Minibinder substitutions against ribosomal protein uL18

The target is bacterial large ribosomal subunit protein uL18.

Target sequence: MATNDPREKRARRKRRIRKKVAGTAERPRLSVYRSNKHIYAQVIDDSASRSVVGLSDRSEAAKTDGDKTARARALGVAIAKLCQEKGITKVVFDRNGYKFHGRVRALAEGAREGGLEF

Starting binder sequence: PSERERILMILEEALREFLRENGMEYTKENFTKEVMANVFLRGHKIVKERGLDLDLFKDTFLDYEEEKMQ

Co-folded model of the target and the binder:
């Protein structure tokens, strides 16, 4: 039975808005997760419900002398290199609702410097 | 159990389930970055669905990953 509840319709709209970004095997999703302390990125094939790569700013590949923003940029470069090793050059960037600035922007810039297109 | 302990249990279950589904043994050689990325993916979904603290999840995962890959 279809629902006519206005509250249920509002809930459906909210879920739909959050579902705009999806990846495929040919163009997977570069997803960013940020906490107060760290940033984690992974590349997801949503059609297979599988993560292809994942890396954090705590990894050796992301180590740098700089601040959190410099680490986030280095992480972006590192994850791009891992993607290229797997034959992945094009992704869909998913900022997970974070504003495109600071560490999130730095990661995206580093990923592009490392060769990812998005 | 504390919320961190609940998250660790979710991560451990996710790791064991992922390994089992892929015919992999529970051994240090299989605790790769790729496997742990899939543990993150599964754990994040469960933690979100249960309304647990996602910021705590992210930091707890990084500790868990480091311990497994040591």
């Amino acid at each position: 039975m279809a629902t006519n509840d206005p509250r249920e319709k509002r809930a459906r709209r909210k879920r739909r808005i959050r579902k705009k970004v999806a990846g495929t095997a040919e163009r997977p999703r570069l997803s960013v997760y940020r906490s107060n302390k760290h940033i984690y990125a992974q590349v997801i094939d949503d059609s297979a419900s599988r993560s292809v790569v994942g890396l954090s700013d705590r990894s050796e590949a992301a180590k740098t002398d700089g601040d959190k923003t410099a680490r986030a940029r280095a992480l972006g470069v590192a994850i791009a290199k891992l993607c290229q090793e797997k034959g992945i050059t094009k992704v869909v960037f998913d900022r997970n609702g974070y504003k495109f600035h600071g560490r999130v922007r730095a990661l995206a810039e580093g990923a592009r410097e490392g060769g990812l297109e998005f | 159990p504390s919320e961190r302990e609940r998250i660790l249990m979710i991560l451990e279950e996710a790791l064991r389930e992922f390994l089992r589904e892929n015919g992999m043994e529970y051994t240090k050689e299989n605790f790769t970055k790729e496997v742990m990325a899939n543990v993150f993916l599964r754990g994040h979904k469960i933690v979100k669905e249960r309304g647990l603290d996602l910021d705590l999840f992210k930091d707890t995962f990084l500790d868990y990953e480091e311990e497994k890959m040591q």

All structures and binding effects described here are computed predictions, not laboratory measurements.

1. Binder Phe18 to Trp in helix 1 and Phe40 to His in helix 2 are together expected to enhance affinity. Trp18 rests against target Arg50, as Phe did. His40 keeps the ring contacts with target Tyr33 and Tyr40 and adds a hydrogen bond to target Gln42, which also bonds to the binder's Ala37 backbone. A polar ring plausibly suits this partly polar patch, though neither substitution is tested alone. This candidate becomes the parent.

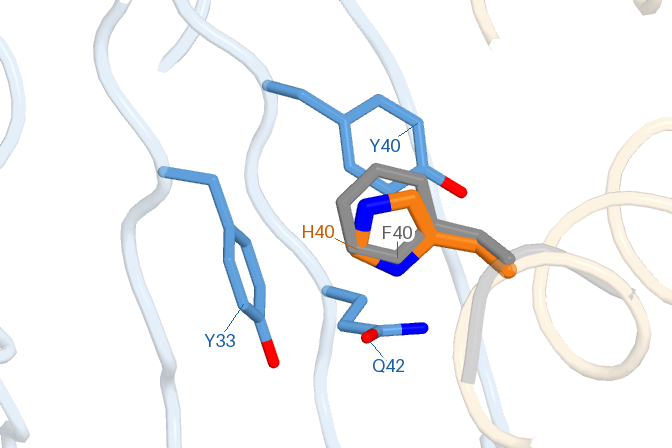
Binder Phe40 to His, with the old side chain gray, the new one orange, and target Tyr33, Tyr40 and Gln42 blue. In every panel, a dashed line is a polar contact in that particular model; the text goes by what most predictions agree on, which may be fewer bonds.

2. With Lys58 to Asp and Asp63 to His in helix 3, the candidate comes out behind in the prediction. Binder Lys58 hydrogen-bonds to target Tyr98 and the Arg34 backbone, which the short Asp hardly reaches. His63 gives up the salt bridge to target Arg58. Either loss could account for the decline.

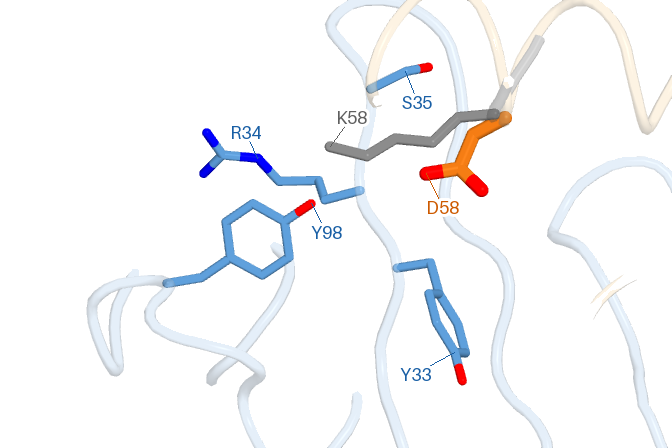
Binder Lys58 to Asp, with target Tyr33, Arg34, Ser35 and Tyr98.

3. Ala37 to Tyr and Asn38 to Gln, in binder helix 2, are expected to reduce affinity greatly. In the parent, the Ala37 backbone bonds to target Gln42, and Asn38 to the backbone of target Ser51. The candidate cannot be placed reliably on the target, so crowding by the larger side chains is only a guess.

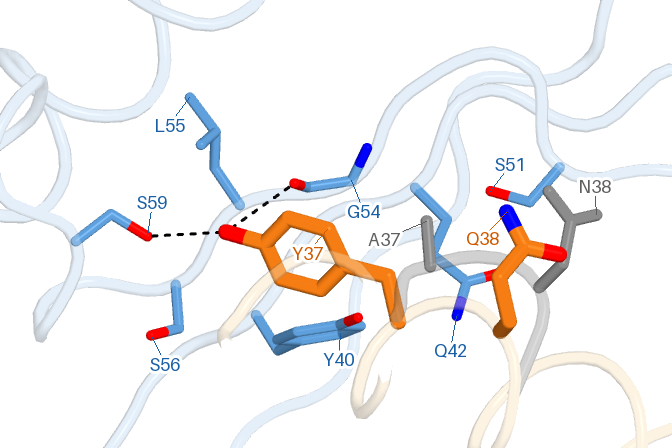
Binder Ala37 to Tyr and Asn38 to Gln, near target Tyr40, Gln42, Ser51 and Gly54.

4. Leu62 to Tyr, in helix 3, is expected to make a much weaker binder. Leu lies against target His38, Ser56 and Arg58. Tyr keeps these neighbors and adds hydrogen bonds to the target backbone at Ile39 and Tyr40, but its own backbone bond to target Arg58 disappears. The contacts do not readily explain so large a drop; the rigid ring may fit poorly.

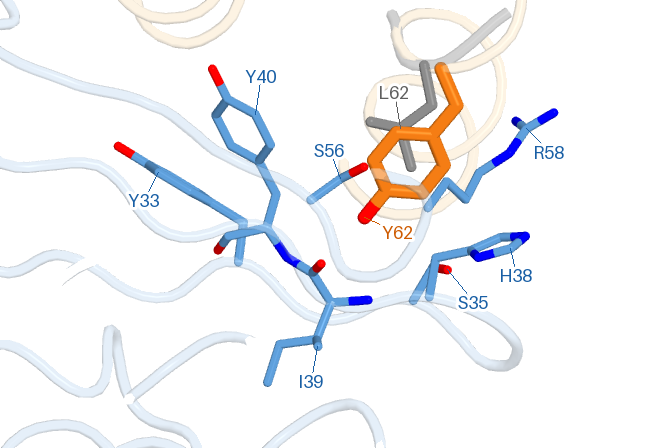
Binder Leu62 to Tyr, among target His38, Ile39, Tyr40, Ser56 and Arg58.

5. A candidate combining Asn22 to Gln, Asn38 to Gln, Leu41 to Lys and Leu62 to Glu comes out far behind in the prediction. No dependable binding arrangement emerges. The parent's Leu41 contacts target Ile44 and Arg50, and its Leu62 contacts target His38, Ser56 and Arg58. Burying charges in their place could be costly, but the four effects cannot be separated.

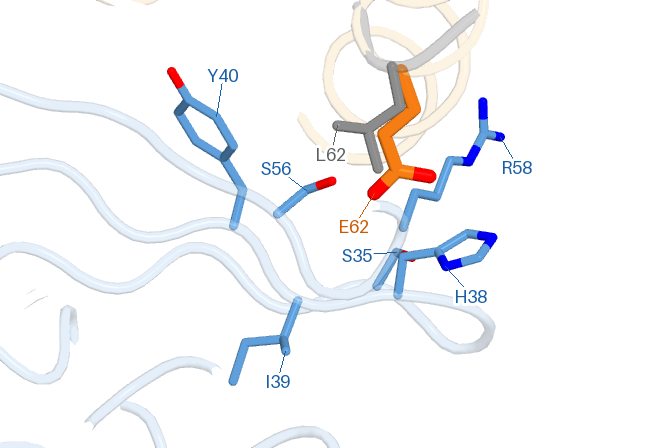
Binder Leu62 to Glu, overlaid on the parent's pose beside target His38, Ser56 and Arg58.

6. Binder Ala37 to Trp and Leu62 to Trp are expected to reduce affinity sharply. Trp37 trades the backbone bond to target Gln42 for a bond to the target's Gly54 backbone and broader packing. Trp62 loses contact with target His38 and the backbone bond to target Arg58. Binder Lys33, Glu34 and Phe61 also lose contacts, suggesting that the bulky rings disturb how the helices sit.

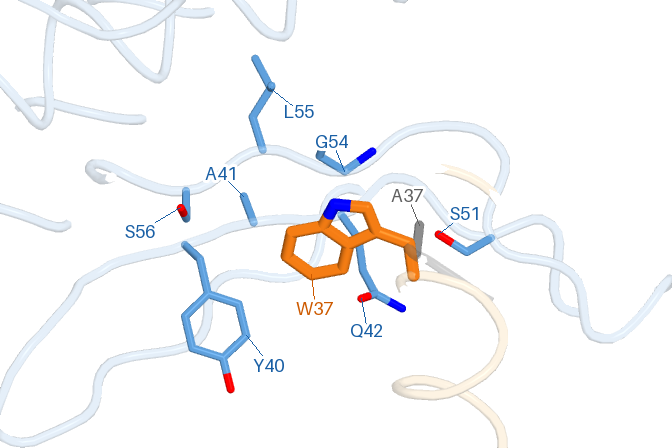
Binder Ala37 to Trp, with target Tyr40, Gln42, Gly54 and Leu55.

7. Glu34 to Gln in helix 2 and Leu62 to Met in helix 3 leave the candidate far behind in the prediction. Neutral Gln34 cannot keep the salt bridge to target Lys86. Met62 retains the contacts of Leu and adds target Tyr40. The missing charge is the visible loss, although the flexibility of Met may also carry a cost.

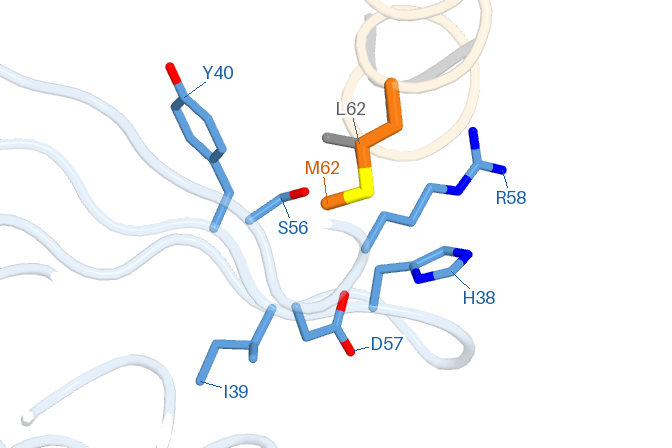
Binder Leu62 to Met, beside target His38, Tyr40, Ser56 and Arg58.

8. With Lys33 to Tyr in helix 2, the candidate is expected to be a stronger binder. Lys contacts only target Leu55, whereas Tyr also reaches target Ser59 and Ala61 and hydrogen-bonds to the target backbone at Glu60 and Ala61. The ring and its hydroxyl appear to outweigh the loss of the bond between binder Ala37 and target Gln42. This is the new parent.

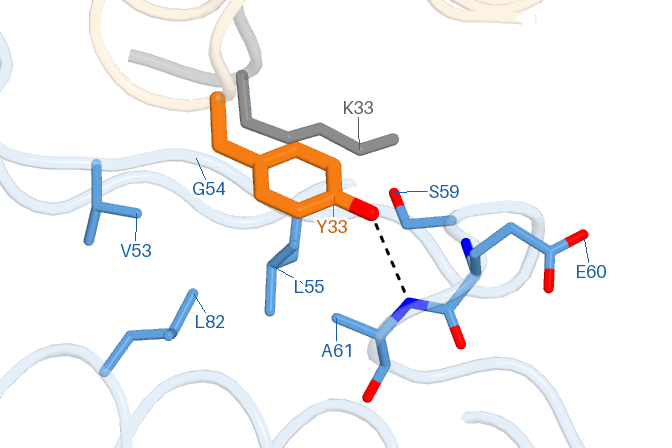
Binder Lys33 to Tyr, with target Leu55, Ser59, Glu60 and Ala61.

9. Binder Asn22 to Glu, Tyr33 to Met, Lys58 to Leu and Glu66 to Lys together come out ahead in the prediction. Glu22 turns a hydrogen bond with target Arg50 into a salt bridge, and Met33 shifts onto target Val53, Gly54 and Leu82. Leu58 gives up the hydrogen bonds of Lys but gains nonpolar contact with target Tyr33 and Tyr40. Lys66 replaces a salt bridge to target Arg58 with a like charge, presumably a cost that the others offset. All four pass into the new parent.

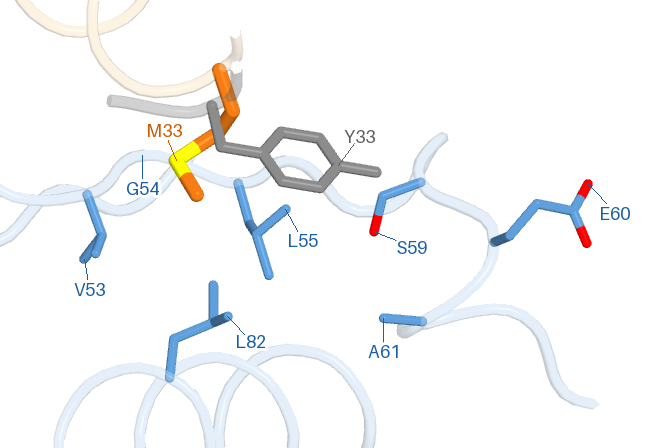
Binder Tyr33 to Met, near target Val53, Gly54, Leu55 and Leu82.

10. Asn38 to Ser, in binder helix 2, is expected to leave affinity about the same. Ser preserves the hydrogen bond to the backbone of target Ser51, so a smaller polar side chain seems sufficient. Binder Glu34 switches its salt bridge from target Arg50 to Lys86. The parent keeps Asn38.

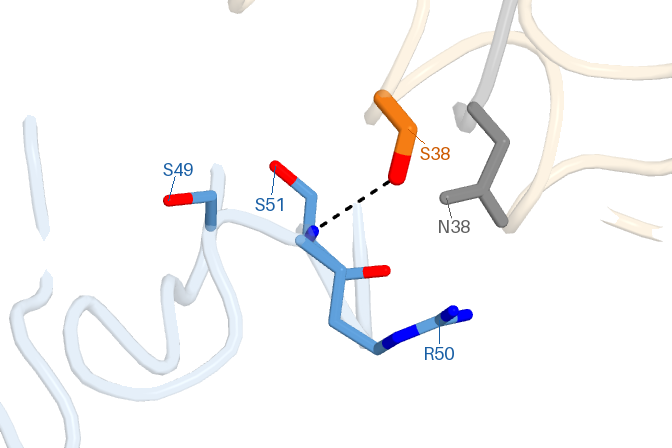
Binder Asn38 to Ser, alongside target Ser49, Arg50 and Ser51.

11. Glu22 to Lys, Met33 to Ile, Asn38 to Lys and Leu62 to Val are expected to give a far weaker binder. Lys22 loses the salt bridge to target Arg50, and Lys38 bonds to the target backbone at Ser49 instead of Ser51. Ile33 touches only target Leu82, while Val62 keeps the partners of Leu. Binder Trp18 and Glu34 also disengage from target Arg50, which suggests that added positive charge is unwelcome there.

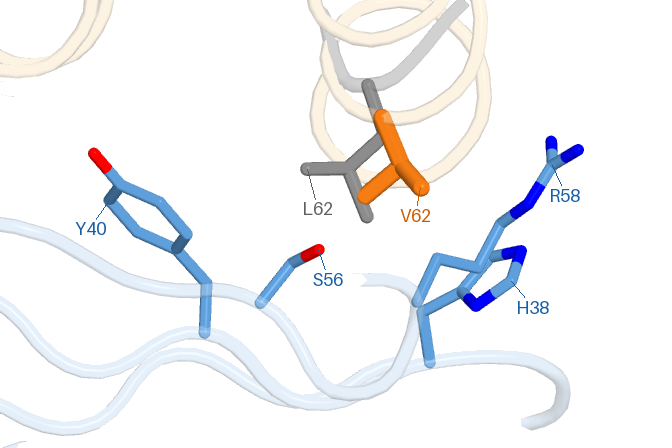
Binder Leu62 to Val, with target His38, Tyr40, Ser56 and Arg58.

12. Binder Met33 to Ala comes out roughly level with the parent in the prediction. Ala loses the packing against target Val53 and Leu82 and only grazes target Gly54. Those contacts evidently add little, so Met33 is unlikely to explain the gain in candidate 9. The parent is unchanged.

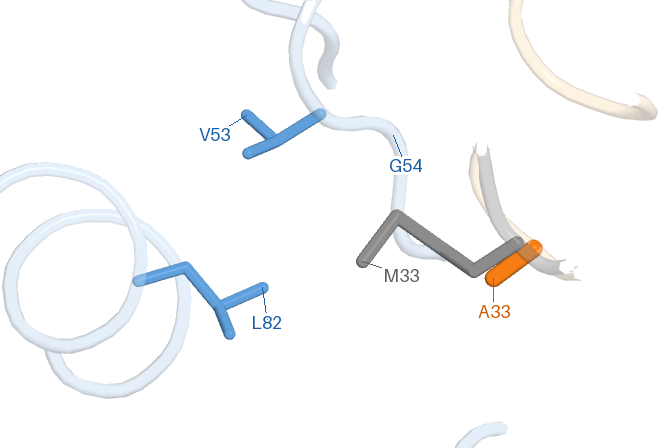
Binder Met33 to Ala, beside target Val53, Gly54 and Leu82.

13. Ala37 to Ser and His44 to Ile, both in binder helix 2, are expected to have little effect on affinity. Ser37 keeps the backbone bond to target Gln42 and adds a hydrogen bond to target Ser51. Ile44 leans on target Tyr33, as His did. The extra bond may merely replace one to water, or the two effects may cancel. Neither substitution is carried forward.

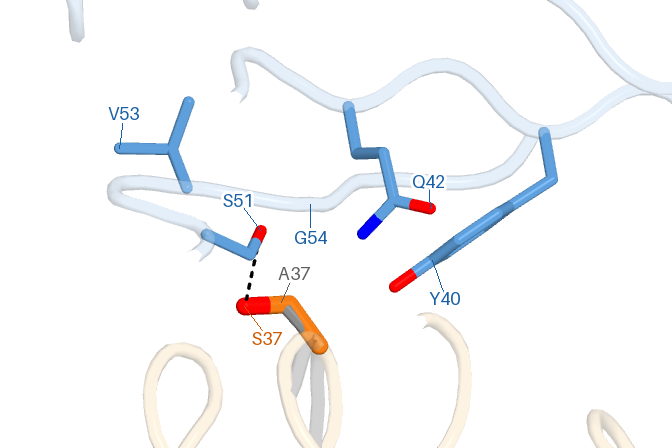
Binder Ala37 to Ser, with target Tyr40, Gln42, Ser51 and Val53.

14. Leu58 to His, in binder helix 3, is expected to reduce affinity. Leu spans target Tyr33, Arg34, Ser35 and Tyr40, but His retains only the first. Binder Ala37 and Asp55 lose contacts too. The flat, polar ring probably fills this site less well than a branched nonpolar side chain.

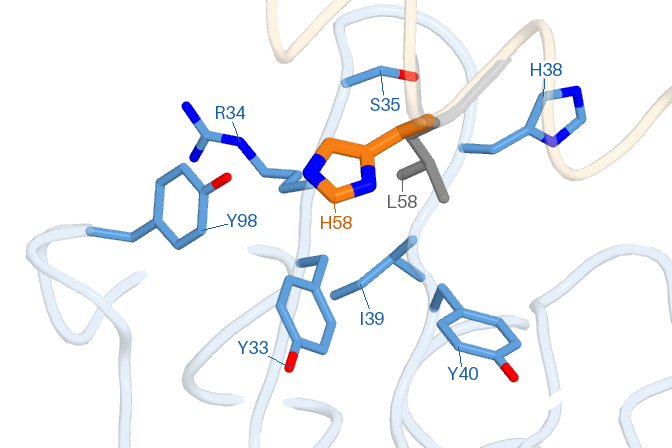
Binder Leu58 to His, among target Tyr33, Arg34, Ser35 and Tyr40.

15. The candidate with Met36 to Phe, His40 to Phe, Leu58 to Arg and Lys66 to Glu falls far behind in the prediction. Binder position 36 scarcely meets the target with either residue. Phe40 cannot hydrogen-bond to target Gln42, and the binder's Ala37 bond also goes. The new Arg bonds to the backbone of target Arg34 but loses target Tyr40. These losses seem to outweigh the salt bridge restored between binder Glu66 and target Arg58.

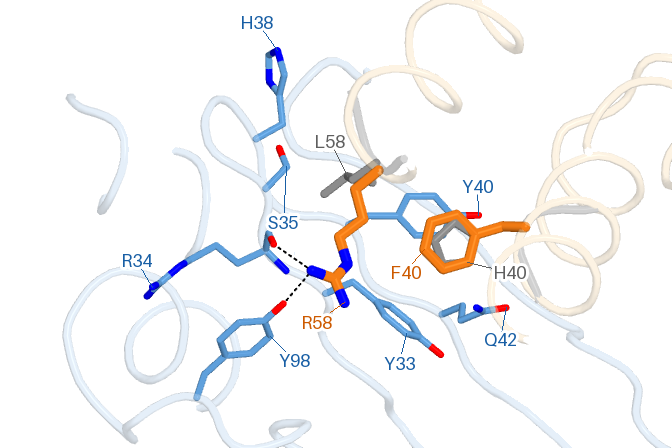
Binder Leu58 to Arg and His40 to Phe, with target Tyr33, Arg34, Tyr40 and Gln42.

16. Binder Leu41 to His and Leu58 to Lys are expected to reduce affinity greatly. His41 stays against target Ile44 but loses target Arg50. Lys58 recovers its hydrogen bonds to target Tyr98 and the Arg34 backbone while giving up target Tyr33 and Tyr40. Reduced nonpolar packing at either position, or both, is a plausible cause.

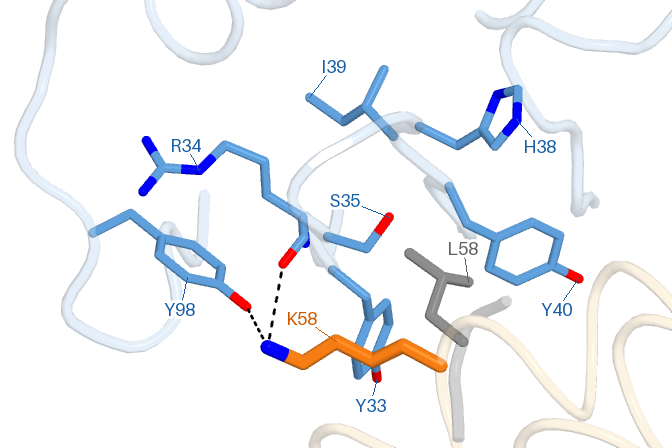
Binder Leu58 to Lys, near target Tyr33, Arg34, Tyr40 and Tyr98.

Candidate 9 is the best design overall and is expected to be a much stronger binder than the start. It differs by Trp18, Glu22, Met33, His40, Leu58 and Lys66.

Final binder sequence: PSERERILMILEEALREWLREEGMEYTKENFTMEVMANVHLRGHKIVKERGLDLDLFLDTFLDYEKEKMQ

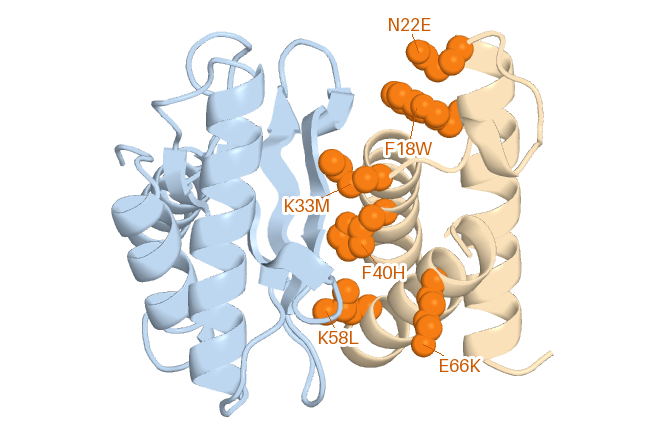
The final complex, with the target pale blue, the binder pale orange and the side chains that differ from the start as orange spheres.

The predictions favor a binder that covers target Tyr33 and Tyr40 with a nonpolar Leu at position 58 and a His at position 40 that also bonds to target Gln42. Around target Arg50, they favor aromatic binder Trp18, acidic Glu22 and nonpolar Leu41. Support for binder positions 18, 22, 40 and 41 comes only from combined substitutions. Binder Leu62 is best kept against target His38, Ser56 and Arg58: every candidate replacing it falls far behind, though only Tyr is tested alone.

Small side chains suit binder positions 37 (Ala or Ser) and 38 (Asn or Ser). Binder position 33 is more permissive, with Tyr ahead of Lys in one parent and Ala matching Met in another. The predictions argue against large rings at binder positions 37 and 62, positive charge near target Arg50, and polar or charged replacements for the interface leucines, even when these add hydrogen bonds.